The target is a DUF3516 domain-containing protein from Micrococcales, possibly a single domain of it.

Target sequence: VMVRNEMFRRVELFADEDAAALGELDAGAGWDADRWEDVLDDYFDEHNDIGTGPDARGPGLLIITEEPGLWKVRQIFDDPARNHDWGISAEVDLAASDETGTAMVRVTEVNRL

Starting minibinder sequence: SRELVRLFAYVGRRIAGLRPRPSVERMLETNPEARRFVEETYERYKDNPAAMREAYARVKAAA

In silico complex, binder last:
Amino acid sequence: VMVRNEMFRRVELFADEDAAALGELDAGAGWDADRWEDVLDDYFDEHNDIGTGPDARGPGLLIITEEPGLWKVRQIFDDPARNHDWGISAEVDLAASDETGTAMVRVTEVNRL
Amino acid sequence: SRELVRLFAYVGRRIAGLRPRPSVERMLETNPEARRFVEETYERYKDNPAAMREAYARVKAAA
């Protein structure tokens, strides 16, 4: 199950401000386009940009905590100030992911910690 | 509205020399009234950044 790719796909869509595409991915978890629009505005009020290059893909910006049947993940954004405060938190259901052959990501928070 | 808040933020970013947001750039590509609004608002506030910040705060609070 390739969690890194699913999390970073959302970073790329966030950087492009494609809330419609994000909502298509995550509406089932309660993250519709409108909710994504709200956090986009909050993020871009604090930071002027968001990185999507090699540094943004770094292993230190993806934190995975393994629990039975479930991975808790946080993909940290590469903000220009290097604060590394904003990110996407999600859960990956391992049984569902095995069944579908993809990382079944359920976004739980998009926020600053 | 969210669109109005974003247009004011865009003008404020432009006055400060900051990178524009992609969502606003897309809106301006297809919306002549938004382009006119931005042009007029920029001309109104370009020499008074403090007034621009106050106007943005007022619009944001109303949304």

All structures and binding effects described here were predicted by computation, not measured.

The first mutant combined the binder substitutions Arg6→Lys, Leu18→Phe, Tyr56→Lys and Lys60→Tyr, and was predicted to bind far worse than the starting design. Originally, Arg6 formed salt bridges with target Glu37 and Asp41, Leu18 rested against target Asn48, and Tyr56 and Lys60 held target Asp45 by a hydrogen bond and a salt bridge, respectively. The mutant could not be placed reliably, and no single substitution could be blamed.

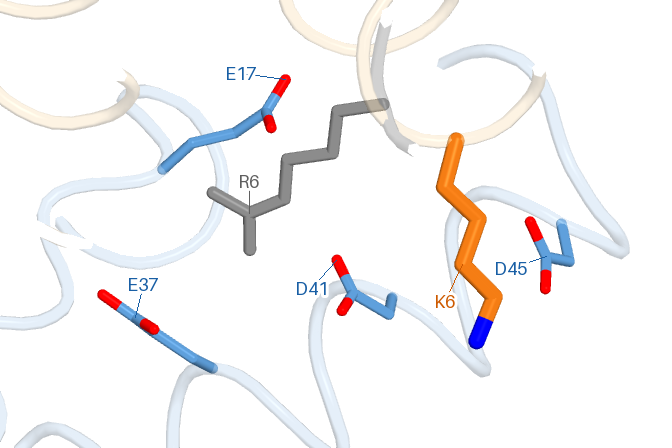
Arg6→Lys near target Glu37 and Asp41, with the old side chain gray, the new one orange and target residues blue. Throughout, dashed lines are the polar contacts of just the one model drawn; only those that persist from model to model count as bonds in the text.

Together, Arg2→Phe, Arg13→Tyr, Arg21→Glu and Pro22→Ile were predicted to weaken binding severely. No dependable pose emerged. Arg2 and Arg21 had both paired with target carboxylates, so the mutant lost favorable charges and probably added repulsion between Glu21 and target Glu17 and Asp41.

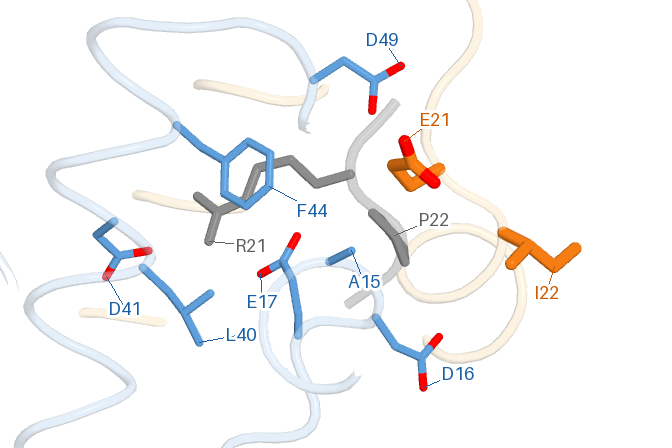
Arg21→Glu and Pro22→Ile overlaid on the earlier pose, near target Glu17, Asp41 and Phe44.

With Leu18→Ile alone, predicted affinity was much lower. This loop leucine had lain against target Asn48, and the mutant's placement was uncertain. Isoleucine is equally large but branches nearer the backbone, which may have disturbed the loop or its fit.

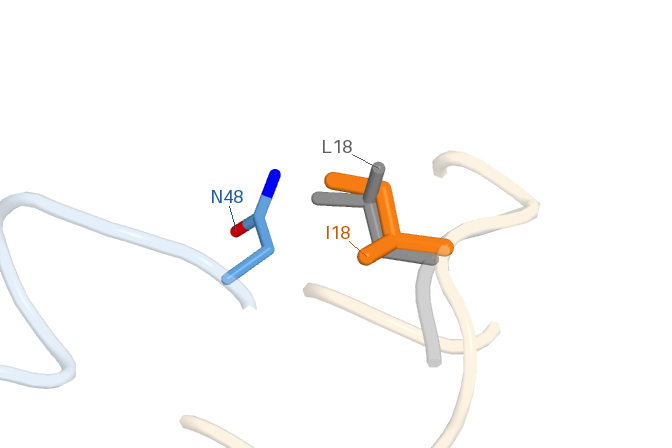
Leu18→Ile overlaid on the earlier pose, beside target Asn48.

The combination Arg2→Asn, Arg13→Ile, Arg21→Tyr and Lys60→Leu was predicted to diminish binding greatly. Every substitution removed a positive charge facing an acidic surface. Losing the salt bridges of Arg2, Arg21 and Lys60 plausibly explained why no convincing complex formed.

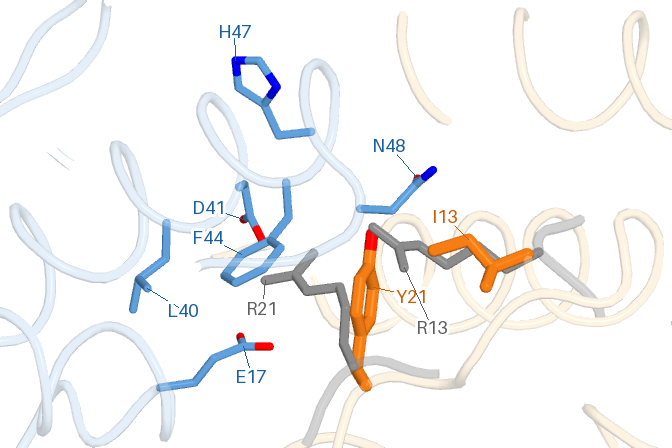
Arg21→Tyr and Arg13→Ile overlaid on the earlier pose, near target Glu17, Asp41 and Phe44.

On its own, Arg13→Tyr was predicted to bind worse. Arg13, in the binder's first helix, had hydrogen-bonded to the backbone of target Phe44. Tyrosine can also donate a hydrogen bond, but the pose was too uncertain to show whether it did.

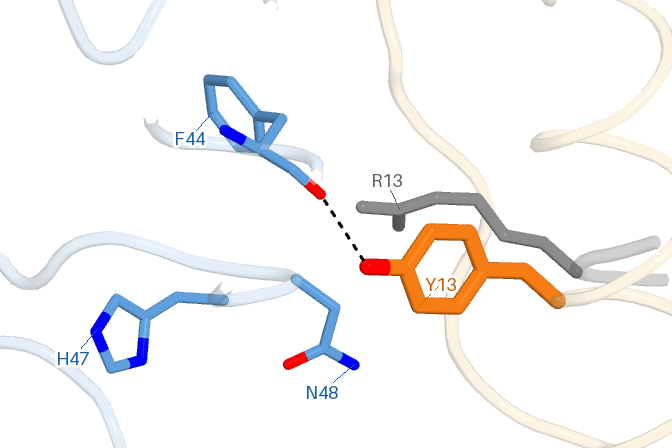
Arg13→Tyr beside target Phe44, His47 and Asn48.

With Glu3→Ile, Met52→Phe, Arg53→Lys and Tyr56→Arg, the modelled interface deteriorated. The binder adopted a different pose, in which Arg56 hydrogen-bonded to the backbone of target Asp16, whereas Tyr56 had bonded to Asp45. Ile3 merely grazed target Asn48, and positions 52 and 53 still made no lasting contact. Extra positive charge had not ensured a better fit.

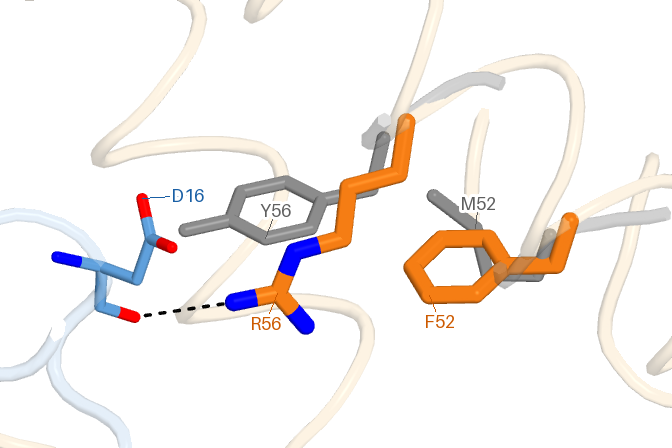
Tyr56→Arg and Met52→Phe, with the old binder overlaid on the new pose and target Asp16 drawn.

A mutant carrying Leu18→Met, Arg21→Trp, Pro22→Glu and Ser23→Asn was predicted to bind much worse. Binder residues 21 to 23, where the loop entered the second helix, had all touched target Glu17, with Ser23 hydrogen-bonding to it. Exchanging a nearby positive charge for a negative one probably disfavored this site, though the mutant gave no trustworthy pose.

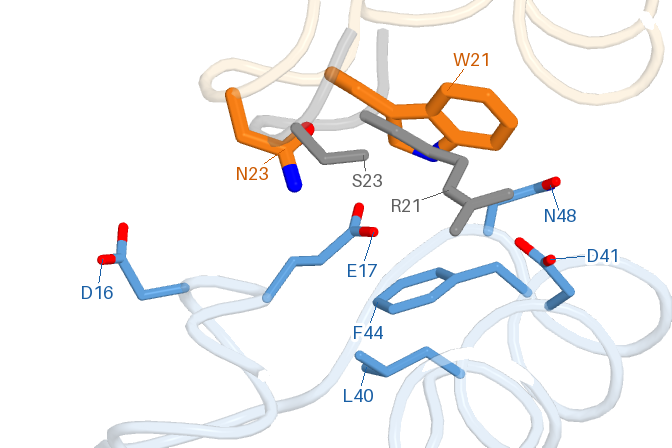
Arg21→Trp and Ser23→Asn overlaid on the earlier pose, near target Glu17 and Phe44.

Arg14→Met left predicted affinity essentially unchanged. Neither side chain made persistent contact with the target, suggesting that an arginine's value depended on its having a partner. The starting design remained the running best.

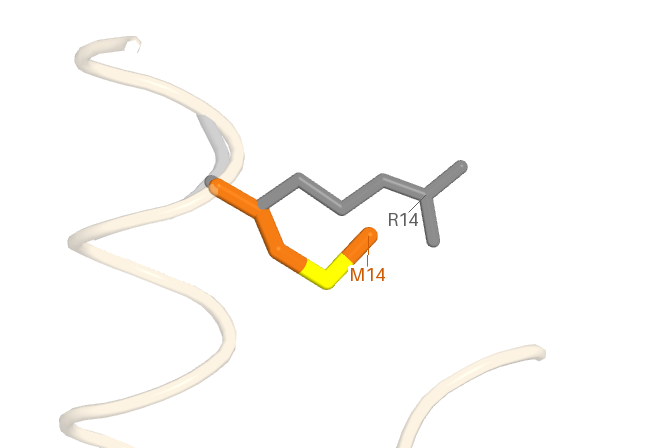
Arg14→Met, with no target residue close enough to draw.

Arg2→His was predicted to weaken binding. From the start of the first helix, Arg2 had formed salt bridges with target Asp34, Asp38 and Asp41 while lying against Glu37. Histidine, shorter and mostly neutral, was presumably a poor match for this acidic cluster, and the binder's position became uncertain.

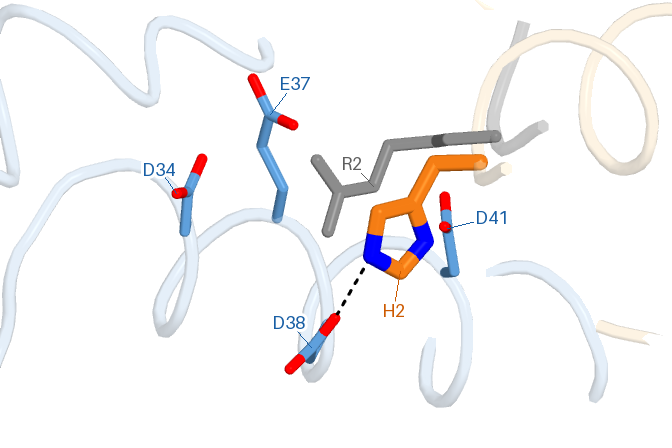
Arg2→His facing target Asp34, Glu37, Asp38 and Asp41.

Predicted affinity was far lower after Arg26→Ala. This second-helix arginine had formed a salt bridge with target Asp16 and hydrogen bonds to the backbone of Asp16 and Glu17. A methyl group could supply neither, which likely explained the lack of a settled pose.

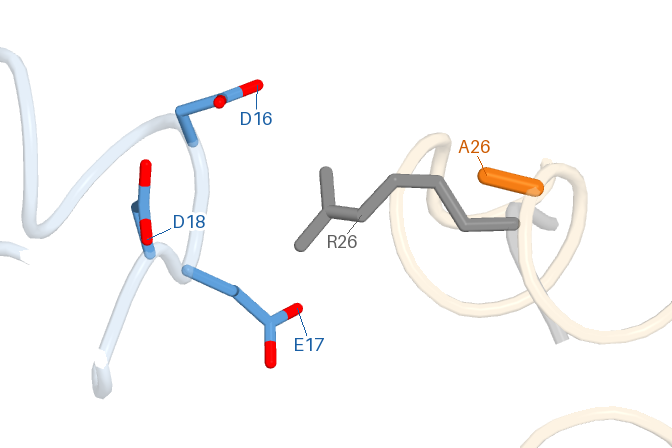
Arg26→Ala overlaid on the earlier pose, beside target Asp16 and Glu17.

Ser23→Phe, Arg44→Lys, Ala51→Leu and Lys60→Arg were jointly predicted to diminish binding sharply. Binder positions 44 and 51 had lacked regular target contacts, and Arg60 kept the charge that had paired with target Asp45. Replacing the Ser23 hydroxyl beside target Glu17 with a bulky ring was a plausible cause, but it was not tested alone, and the pose was unreliable.

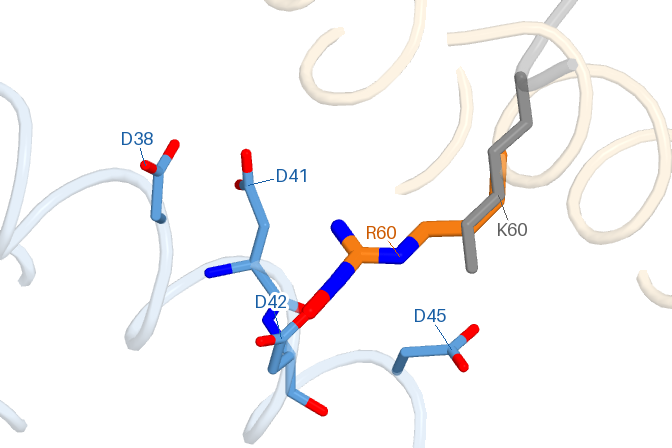
Lys60→Arg near target Asp41, Asp42 and Asp45.

The Arg2→Asn mutant was predicted to bind worse. Short, neutral Asn2 only brushed target Asp41, and the arginine's salt bridges were gone. New packing of binder Arg13 against target Asn48, and of Pro22 against target Asp16, apparently did not compensate.

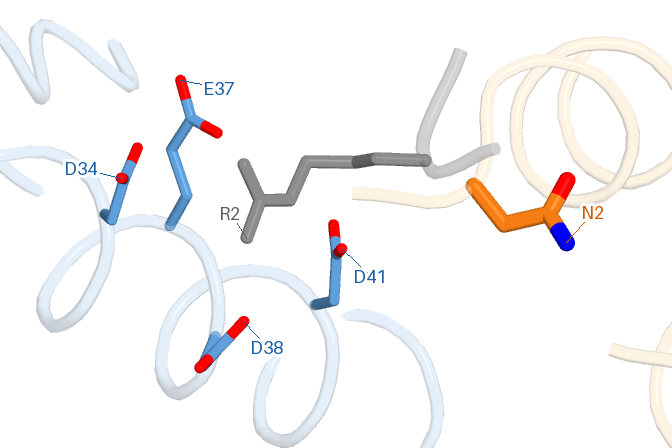
Arg2→Asn facing target Asp34, Glu37, Asp38 and Asp41.

Combining Arg13→Tyr, Asn48→Asp, Arg53→Lys and Val59→Leu in the binder was predicted to boost binding greatly, and this mutant became the running best. Tyr13 kept the hydrogen bond to the backbone of target Phe44, added another to that of His47, and nestled against target Asn48. Binder Pro22 gained packing with target Asp16 and the Ser23 backbone bonded to target Glu17, while Arg19 stopped packing against target Asp49.

The other three substituted residues made no sustained target contact. Since Arg13→Tyr alone had been unfavorable, the gain belonged to the combination, perhaps because the others adjusted the binder's fold.

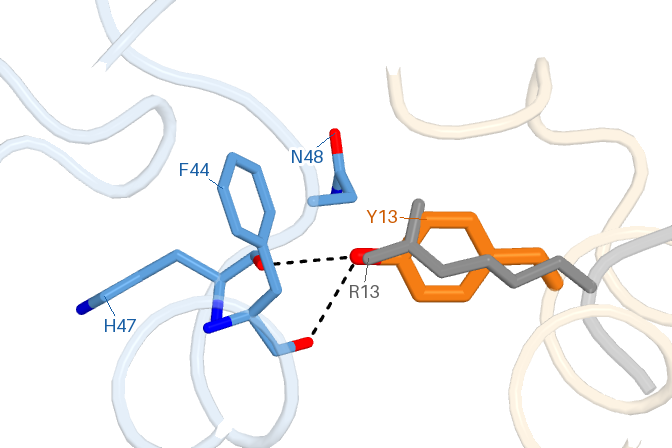
Arg13→Tyr beside target Phe44, His47 and Asn48.

On this new background, Arg6→Lys, Tyr13→Phe, Arg21→Asn and Arg26→Ala were predicted to weaken binding drastically. The mutant lacked the hydrogen-bonding hydroxyl of Tyr13 and the charges that had engaged target Asp16, Glu17 and Asp41 from positions 21 and 26. It had no credible pose, as with Arg26→Ala earlier.

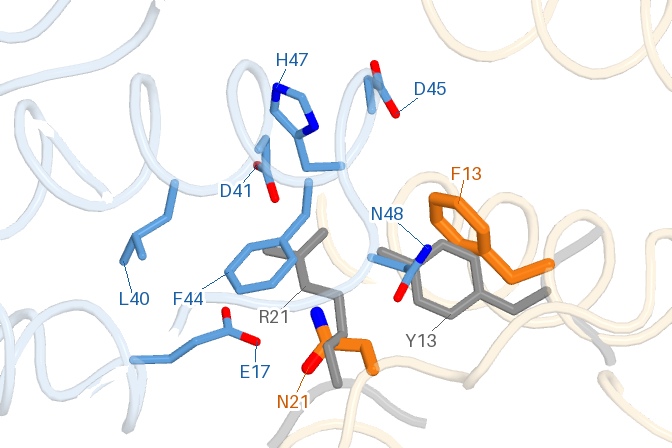
Arg21→Asn and Tyr13→Phe overlaid on the earlier pose, near target Glu17, Phe44 and His47.

With Arg6→His, Ala9→Val, Leu18→Asn and Arg26→Leu, predicted affinity was far below that of the running best. Ala9 had only skimmed target Asp45, but Arg6 and Arg26 had supplied salt bridges, and Leu18 had leaned on target Asn48. Any of these losses might have left the binder without a defined position.

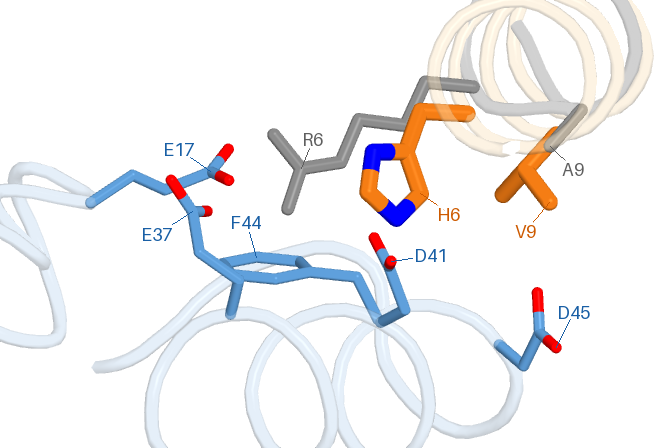
Arg6→His and Ala9→Val overlaid on the earlier pose, near target Glu37, Asp41 and Asp45.

Arg21→Tyr was predicted to bind far worse. From the loop, Arg21 had linked target Glu17 and Asp41 through salt bridges while resting against Phe44. An aromatic ring might preserve such packing but not the charge pairing, and no reliable complex was found.

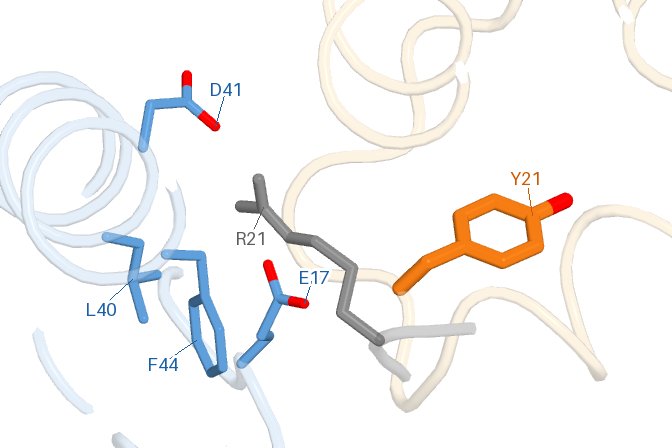
Arg21→Tyr overlaid on the earlier pose, near target Glu17, Asp41 and Phe44.

With Met52→Gln, the modelled interface improved, and the substitution was carried into the running best. Neither residue at this fourth-helix position held any contact with the target. Elsewhere, Arg6 lost its packing against target Asp41 but kept its salt bridges. The contacts did not explain the gain.

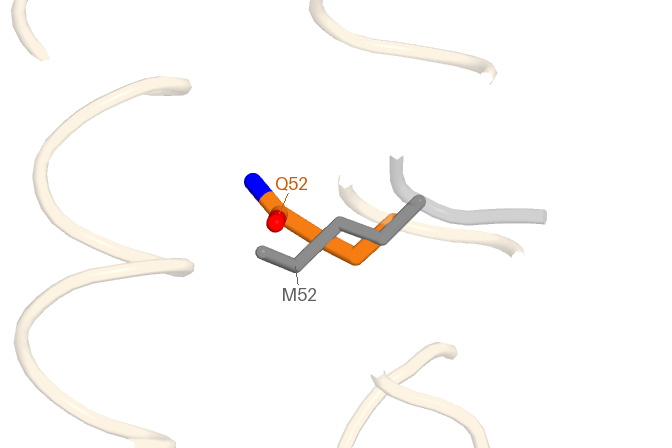
Met52→Gln, with no target residue close enough to draw.

Arg6→Tyr was predicted to diminish binding substantially. Neutral tyrosine could not reproduce the salt bridges to target Glu37 and Asp41, and the mutant's placement was doubtful. Arginine's charge and reach probably both suited these carboxylates, which sat one helical turn apart.

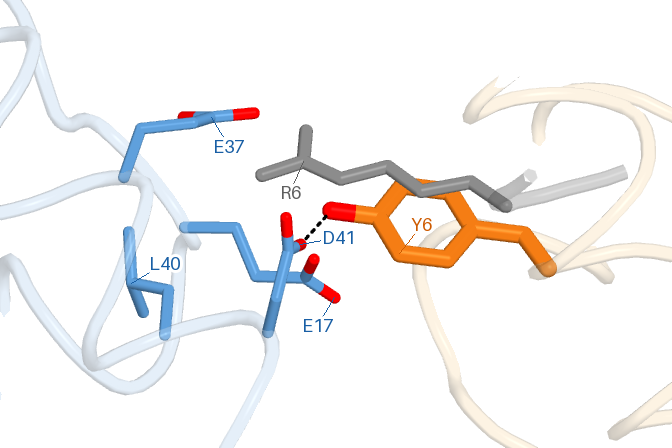
Arg6→Tyr near target Glu37 and Asp41.

After Pro22→Lys, the modelled interface deteriorated markedly. Pro22 had sat against target Asp16 and Glu17. Lys22 touched Asp16, formed a salt bridge with it and bonded to Glu17 through its own backbone, while binder Arg19 gained contacts with target Asn48 and Asp49.

However, Arg26 lost its salt bridge to Asp16, the Ser23 backbone lost its bond to Glu17, and Tyr13 lost its bond to target His47. Lysine seemed to have displaced an existing partner, and removing proline may also have loosened the start of the helix.

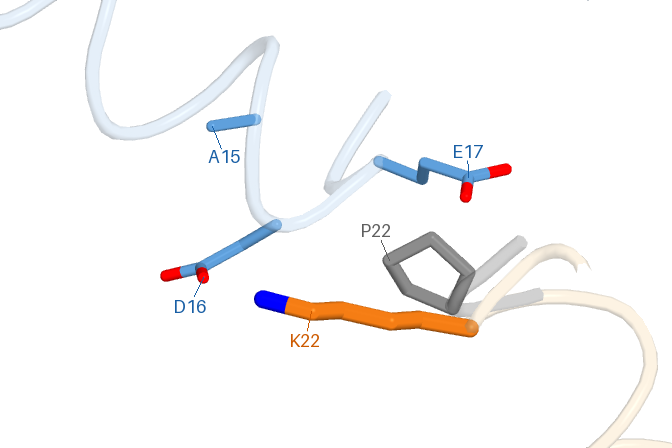
Pro22→Lys beside target Ala15, Asp16 and Glu17.

The best design overall carried Arg13→Tyr, Asn48→Asp, Met52→Gln, Arg53→Lys and Val59→Leu. It had a confidently modelled interface and was predicted to bind far better than the starting design.

Final sequence: SRELVRLFAYVGYRIAGLRPRPSVERMLETNPEARRFVEETYERYKDDPAAQKEAYARLKAAA

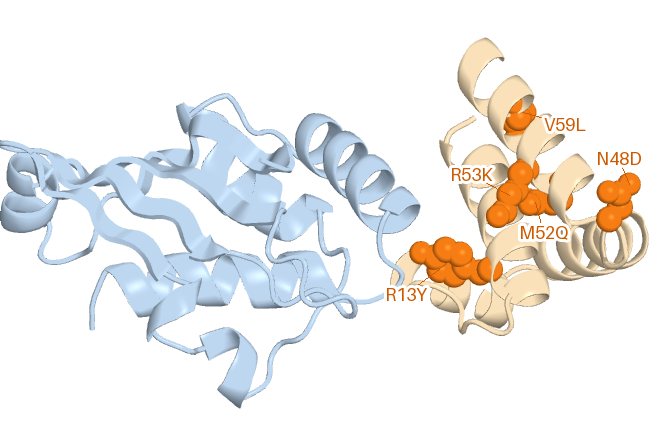
The final complex, with the target pale blue, the binder pale orange and side chains differing from the start as orange spheres.

For this acidic target, the predictions favored long, positively charged side chains at specific binder positions: Arg2 and Arg6 against the target helix bearing Asp34, Glu37, Asp38 and Asp41, Arg21 between target Glu17 and Asp41, and Arg26 at target Asp16. Binder Tyr56 and Lys60 offered a hydroxyl and a positive charge to target Asp45, and Ser23 a small hydrogen-bond donor to target Glu17, although none of these was varied alone.

The predictions also favored a close fit from Leu18 against target Asn48 and Pro22 against target Asp16 and Glu17. Tyr13 suited the target backbone at Phe44 and His47, but was beneficial only alongside substitutions away from the interface. They disfavored neutral replacements for the salt-bridging arginines, isoleucine at position 18, and a lysine at position 22 that appeared to compete for a carboxylate already engaged.